The target was an OB-fold protein from Levilactobacillus: MSLDDFIGNPERYEGKNIKTSGTVSYIQRESDNNTMDYVVLNNSDDSAATVTEIEVEDMHDNHITEGDNITVEGGGLTQTVKLHGKTLKSDIIVDSVIVN

The starting binder was a nanobody (VHH): QVKLEESGGGSVQTGGSLRLTCAASGRTSLIFRMGWFRQAPGKEREFVSGIKWFSGRTGYADSVKGRFTISRDNAKNTVDLQMNSLKPEDTAIYYCAAGSGAGLRDISARSEYWGQGTQVTVSS

Predicted structure:
């Protein structure tokens, strides 16, 4: 599905399986007490973004960094998260990820 | 608003098998991870096995790899833990856990839900 459809309609996809792609624009790496990172994905023209939550083993195994285009599969969630001066209103809890 | 109910615990001899089942009810749209933790007397609760709800990817503690198998049934909102080749060291209370965080080994880190626990006793 397109990232724009999810970002524009996050409540439609709550608890639903989502597979989509975007460009990593920001990573907030967590402290030793967490096993996941917040990863912000932008749509193709950088006009919209969502937060994703990716397990640190997947971040490491796939060498994910800012600027990468990635495909994620996981569950959709509506929530408000403030990261890096932006307010994001959708989230994907990622089950699997690949770098495109 | 998620309720977890475990079943299948009991007593077996070393080398025996048991199958645990955890059934989820309520607002199951909040379940992105499910799994099992265990706690022996005087020890900290430890991760046993978990499953990522949408992909079906699984994880296991090293002490149970090759002996335990986790599986899910999406239609029933259940997970099962098949425990084979049981050892006295597997004796513990086994807890089902579910949550919406991304970490498999710390399922309870966010929006945690826990069952009441089921006793597994492995005699020599």
């Amino acid at each position: 599905m397109s990232l724009d459809d999810f970002i524009g309609n996050p409540e439609r996809y709550e608890g639903k399986n989502i597979k989509t792609s975007g460009t990593v624009s920001y990573i907030q790496r967590e402290s030793d007490n967490n096993t996941m990172d917040y990863v912000v994905l932008n749509n193709s023209d950088d006009s919209a973004a969502t937060v994703t939550e990716i397990e640190v083993e997947d971040m490491h195994d796939n060498h994910i960094t800012e600027g990468d285009n990635i495909t994620v599969e996981g569950g959709g969630l509506t929530q408000t998260v403030k990261l890096h001066g932006k307010t994001l209103k959708s989230d994907i809890i990622v089950d699997s990820v690949i770098v495109n | 608003q998620v309720k977890l109910e475990e079943s299948g615990g009991g007593s077996v001899q070393t080398g025996g098998s048991l199958r645990l089942t955890c059934a989820a009810s309520g607002r199951t749209s909040l379940i992105f991870r499910m799994g099992w933790f265990r706690q022996a007397p005087g020890k900290e609760r430890e991760f046993v096995s978990g499953i990522k709800w949408f992909s079906g990817r699984t994880g296991y503690a090293d002490s149970v790899k090759g002996r335990f198998t986790i599986s899910r049934d999406n239609a029933k909102n259940t997970v099962d833990l098949q425990m084979n080749s049981l050892k006295p060291e597997d004796t513990a209370i086994y807890y089902c856990a579910a949550g919406s965080g991304a970490g498999l080994r710390d399922i309870s880190a966010r929006s945690e839900y826990w069952g009441q626990g089921t006793q597994v006793t492995v005699s020599s």

Residues are numbered sequentially along each chain, not by an antibody scheme. All structures and changes in binding were computed, and none was measured in the lab.

The site lay mainly on the target's strands. Binder F32 (CDR1) and F54 (CDR2) covered a glycine-rich surface around target G15, G74 and G75, while binder R33, K52 and R57 formed salt bridges with an acidic patch comprising target E55, D58 and D95. CDR3 lay near target T35 and M36. Each step was compared with the parent sequence, the best design up to that point.

Variant R33F behaved in the model as a severely compromised binder. In the parent, R33 formed a salt bridge with target D95 and a hydrogen bond to the backbone of target V94. A phenyl ring can supply neither, and the variant could not be placed reliably on the target.

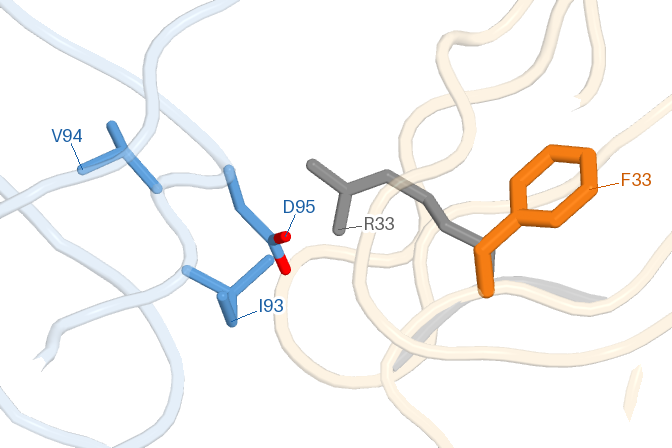
R33F is shown near target I93, V94 and D95, with the old side chain gray, the new one orange and target residues blue. Each close-up shows one of several predicted models, with close polar atoms joined by dashes; a bond that most other predictions lack is treated as absent in the text.

The predicted effect of R33N was strongly unfavorable, and no dependable binding mode emerged. Asparagine can donate hydrogen bonds but is short and neutral. Together with the phenylalanine result, this suggested that target V94 and D95 called for arginine's reach and positive charge.

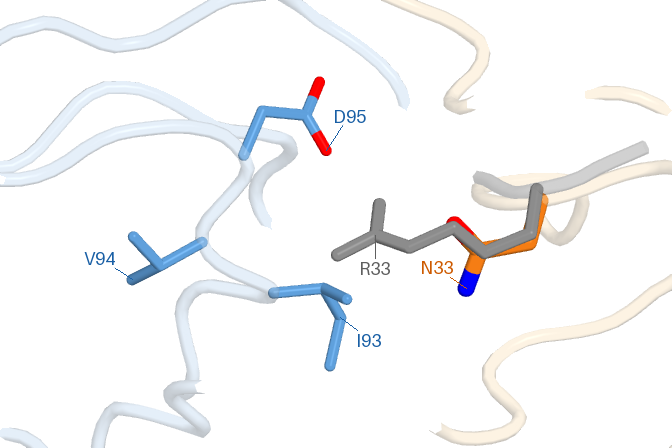
R33N is shown beside target I93, V94 and D95.

The combination of S55G, R57K, G103N and R110H was predicted to be far worse and gave no trustworthy complex. Binder S55 had rested against target D95, R57 had engaged target D58 and the D95 backbone, and G103 had grazed target T35 and E55. Binder R110 had paired with target E53 and D91, which a mostly neutral histidine would do poorly. The loss could not be assigned to any one change.

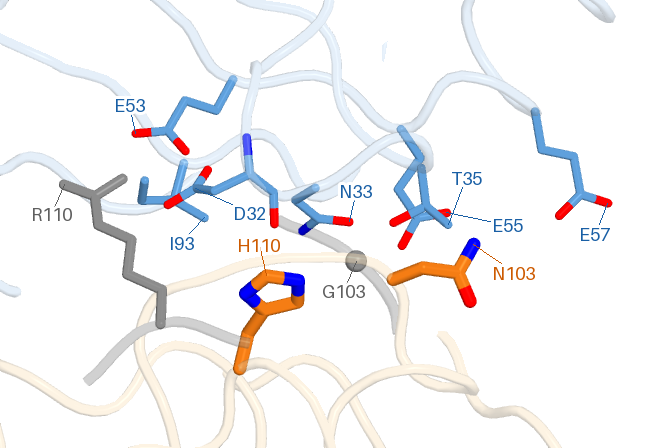
R110H and G103N are shown among target N33, T35, E53 and E55.

S55R was flagged as probably much looser than the parent sequence, with no well-defined pose predicted. The small CDR2 serine had packed against target D95 and hydrogen-bonded to it through the backbone. Although arginine complements aspartate in charge, its bulk may have prevented this close approach.

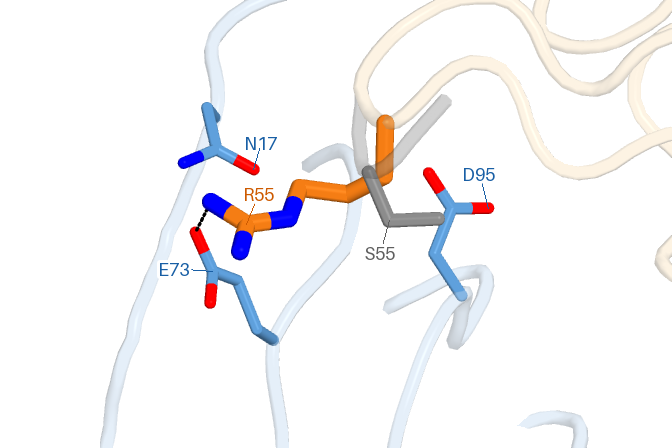
S55R is shown with target N17, E73 and D95.

Predicted affinity for the F32I variant fell sharply, and its placement became uncertain. Binder F32 had lain across target G15, G75, L77 and I93. Glycines leave the backbone exposed for a flat ring to rest on, and a branched isoleucine probably could not cover that surface despite being hydrophobic.

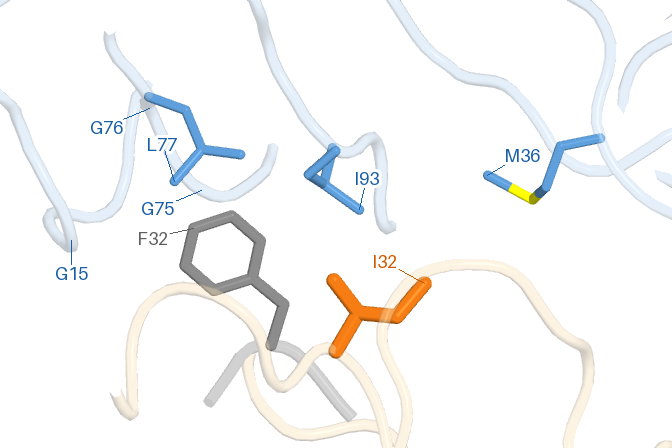
F32I is shown against target G15, G75, L77 and I93.

A102G yielded a binder predicted to grip the target more firmly, and it was carried forward. The CDR3 alanine had packed against target M36 and E53, whereas glycine only brushed N33 and M36. Binder K52 gained a hydrogen bond to the target D95 backbone, while R27 lost its salt bridge to target E14 and F54 its contact with target G15. Removing the methyl group may have let the loop settle more comfortably.

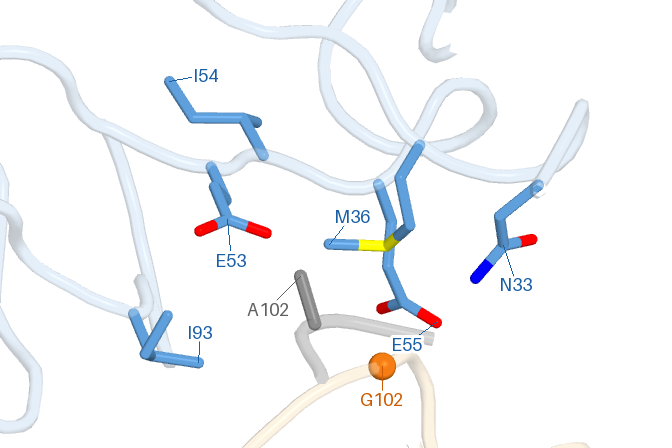
A102G is shown near target N33, M36 and E53.

Variant S100T behaved as an improved binder in the model and became the parent sequence. Serine at this CDR3 position had only skimmed target I93, whereas threonine packed against target L77. Its added methyl group plausibly extended the hydrophobic contact that binder F32 made with the same leucine.

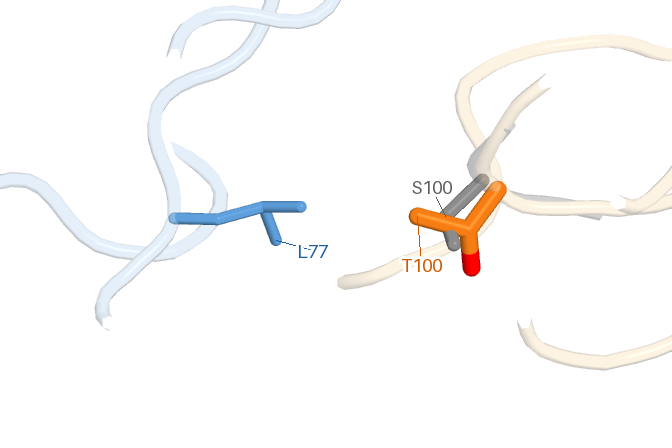
S100T is shown beside target L77.

The joint effect of F32N, R33N, F54K and G103E was computed to be highly unfavorable, leaving no credible complex. The changes removed the ring at 32, the arginine paired with target D95, and the F54 ring that covered target K16, N17, G74 and G75. They also put an acid near target E55. R33N had been damaging alone, so the cost of the others remained unresolved.

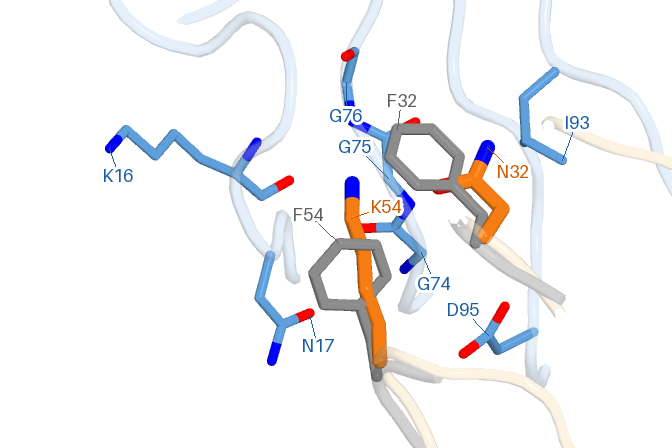
F54K and F32N are overlaid on the earlier design's pose, near target K16, N17, G75, I93 and D95.

F32G was judged far worse in the prediction, which found no settled pose. Glycine left no side chain to cover target G15, G75, L77 and I93, supporting the inference that the ring anchored this part of the interface.

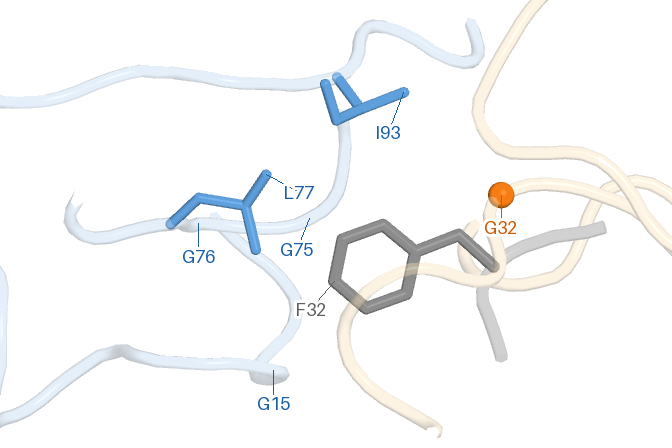
F32G is shown with target G15, G75, L77 and I93.

A109G was predicted to be probably indistinguishable from the parent sequence and was not retained. Neither residue at this CDR3 position made lasting contact with the target. Neighboring binder S108 gained a hydrogen bond to target N33, without evident benefit.

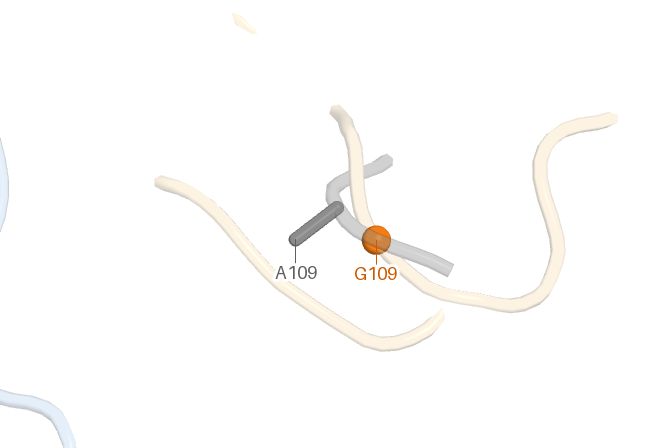
A109G is shown with no target residue close enough to draw.

Predicted affinity for the I31V variant stayed about the same, and the parent was kept. Although adjacent to binder F32, neither isoleucine nor valine engaged the target steadily, which may explain why shortening the side chain mattered little.

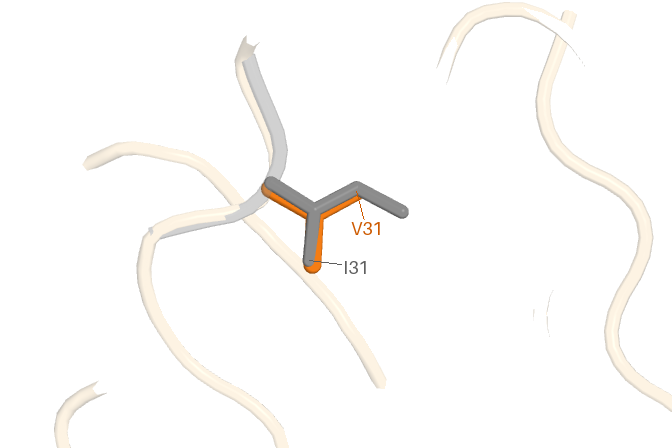
I31V is shown without target residues, none being nearby.

L104R yielded a binder expected to hold the target far less firmly, with no reliable docking arrangement. The CDR3 leucine had made only glancing contact with target E55, an acid that might have suited arginine. The contacts did not explain the loss, though an effect on loop shape was possible.

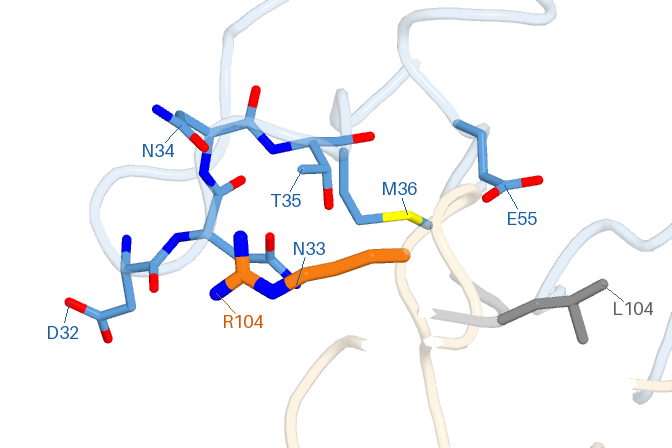
L104R is overlaid on the earlier design's pose, near target N33, T35, M36 and E55.

Variant G102P behaved as a greatly weakened binder in the model. Proline packed against target M36, which glycine had only brushed, and binder F54 regained target G15. However, binder T100 lost its packing on target L77, and D106 and R110 lost hydrogen bonds to target N33 and Q79, respectively. Proline's constrained backbone may have distorted CDR3.

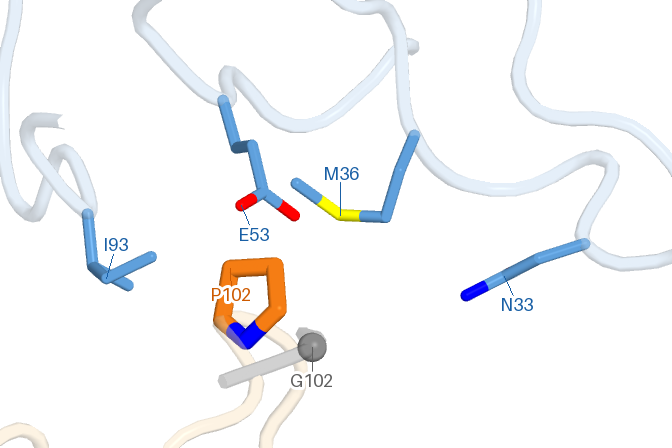
G102P is shown among target N33, M36, E53 and I93.

The computed effect of F32I, now in the parent carrying A102G and S100T, was strongly unfavorable. Without the ring over target G15, G75, L77 and I93, the binder again lacked a convincing pose. The CDR3 improvements apparently could not compensate.

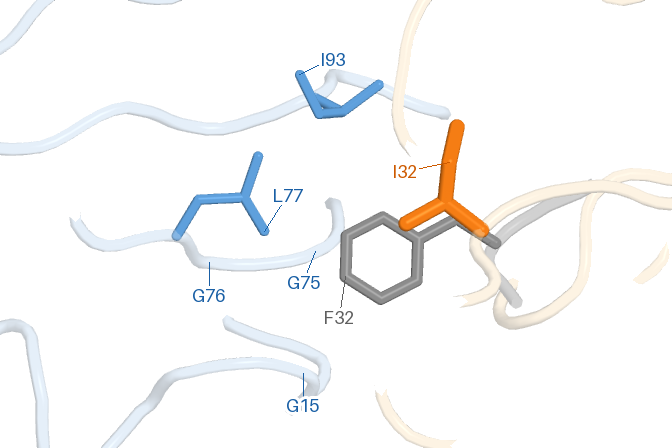
F32I is shown beside target G15, G75, G76, L77 and I93.

G102V was predicted to be far worse. Valine lost glycine's light contacts with target N33 and M36. Binder R27 and S29 gained polar contacts with target E14, and F32 reached target G76, but R33 lost its salt bridge to target D95, and F54 and T100 lost packing on target G74 and L77, respectively. Alanine, proline and valine all fared worse than glycine, suggesting a need for minimal bulk or for glycine's backbone freedom.

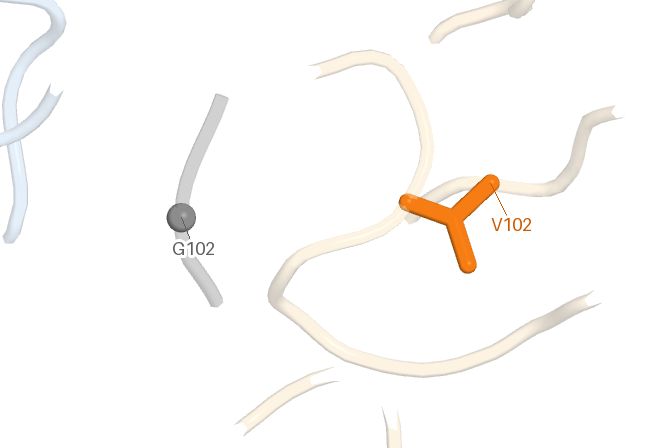
G102V is shown with the old binder overlaid on the new pose and no target residue within drawing range.

L30R was flagged by the prediction as probably equivalent to the parent sequence and was not adopted. The CDR1 leucine had lightly touched target E14, G15 and L77. Arginine formed a salt bridge with E14, packed against L77 and hydrogen-bonded to the target T78 backbone. The cost of desolvating and ordering a long, charged side chain may have offset these contacts.

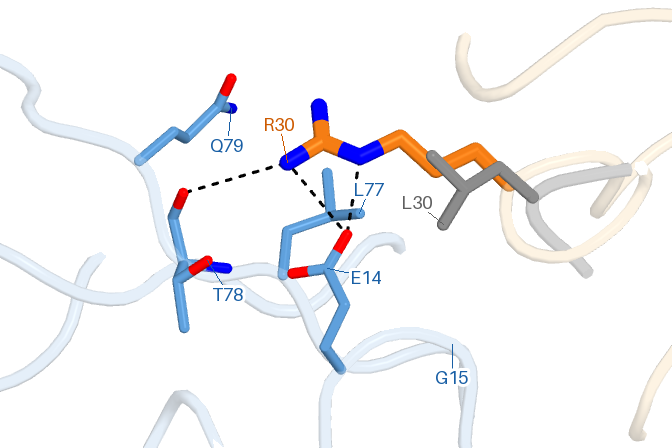
L30R is shown near target E14, L77 and T78.

Predicted affinity for the variant combining I107L, S108P, A109G and E112G went up, and all four changes were kept. None of these CDR3 positions contacted the target consistently before or after. Binder L30 gained packing on target E14, while K52 lost its salt bridge to target D58 and its hydrogen bond to the D95 backbone, and R110 lost its hydrogen bond to target Q79. These contacts did not explain the gain, which may have reflected loop conformation. A109G alone had been neutral, and the other changes were not isolated.

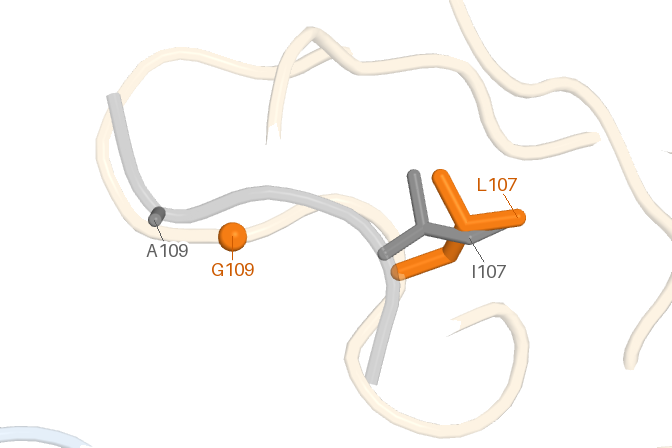
A109G and I107L are shown with the old binder overlaid on the new pose and no target residue near enough to draw.

The best design carried A102G, S100T, I107L, S108P, A109G and E112G. Its interface was modelled with confidence, and it was predicted to bind far better than the start.

Its sequence was: QVKLEESGGGSVQTGGSLRLTCAASGRTSLIFRMGWFRQAPGKEREFVSGIKWFSGRTGYADSVKGRFTISRDNAKNTVDLQMNSLKPEDTAIYYCAAGTGGGLRDLPGRSGYWGQGTQVTVSS

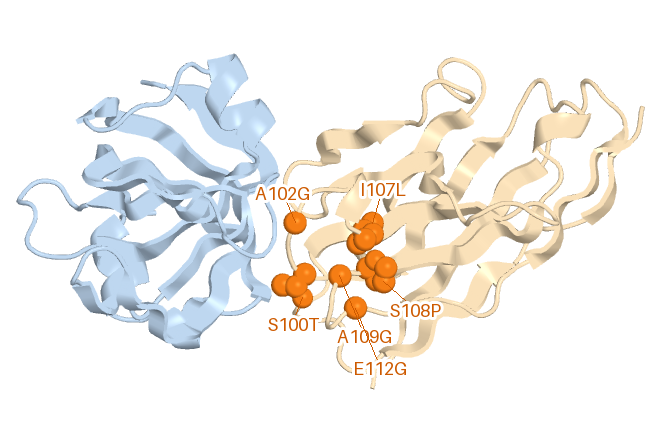
The final complex is shown with the target pale blue, the binder pale orange and side chains that differ from the start as orange spheres.

Overall, the predictions favored aromatic rings over the target's glycine-rich surface and positive charges facing its acidic patch. The clearest evidence was for binder F32, over target G15, G75, L77 and I93, and for R33, paired with target D95. Binder F54 supplied further aromatic packing, K52 and R57 paired with target E55 and D58, and D106 hydrogen-bonded to target N33 and T35, although none of these was changed alone. The predictions also favored a small serine at binder position 55, threonine at 100 against target L77, and glycine at 102. They disfavored losing the ring at 32 or the arginine at 33, adding bulk or rigidity at 102, and placing arginine at 55 or 104, even with a target acid nearby.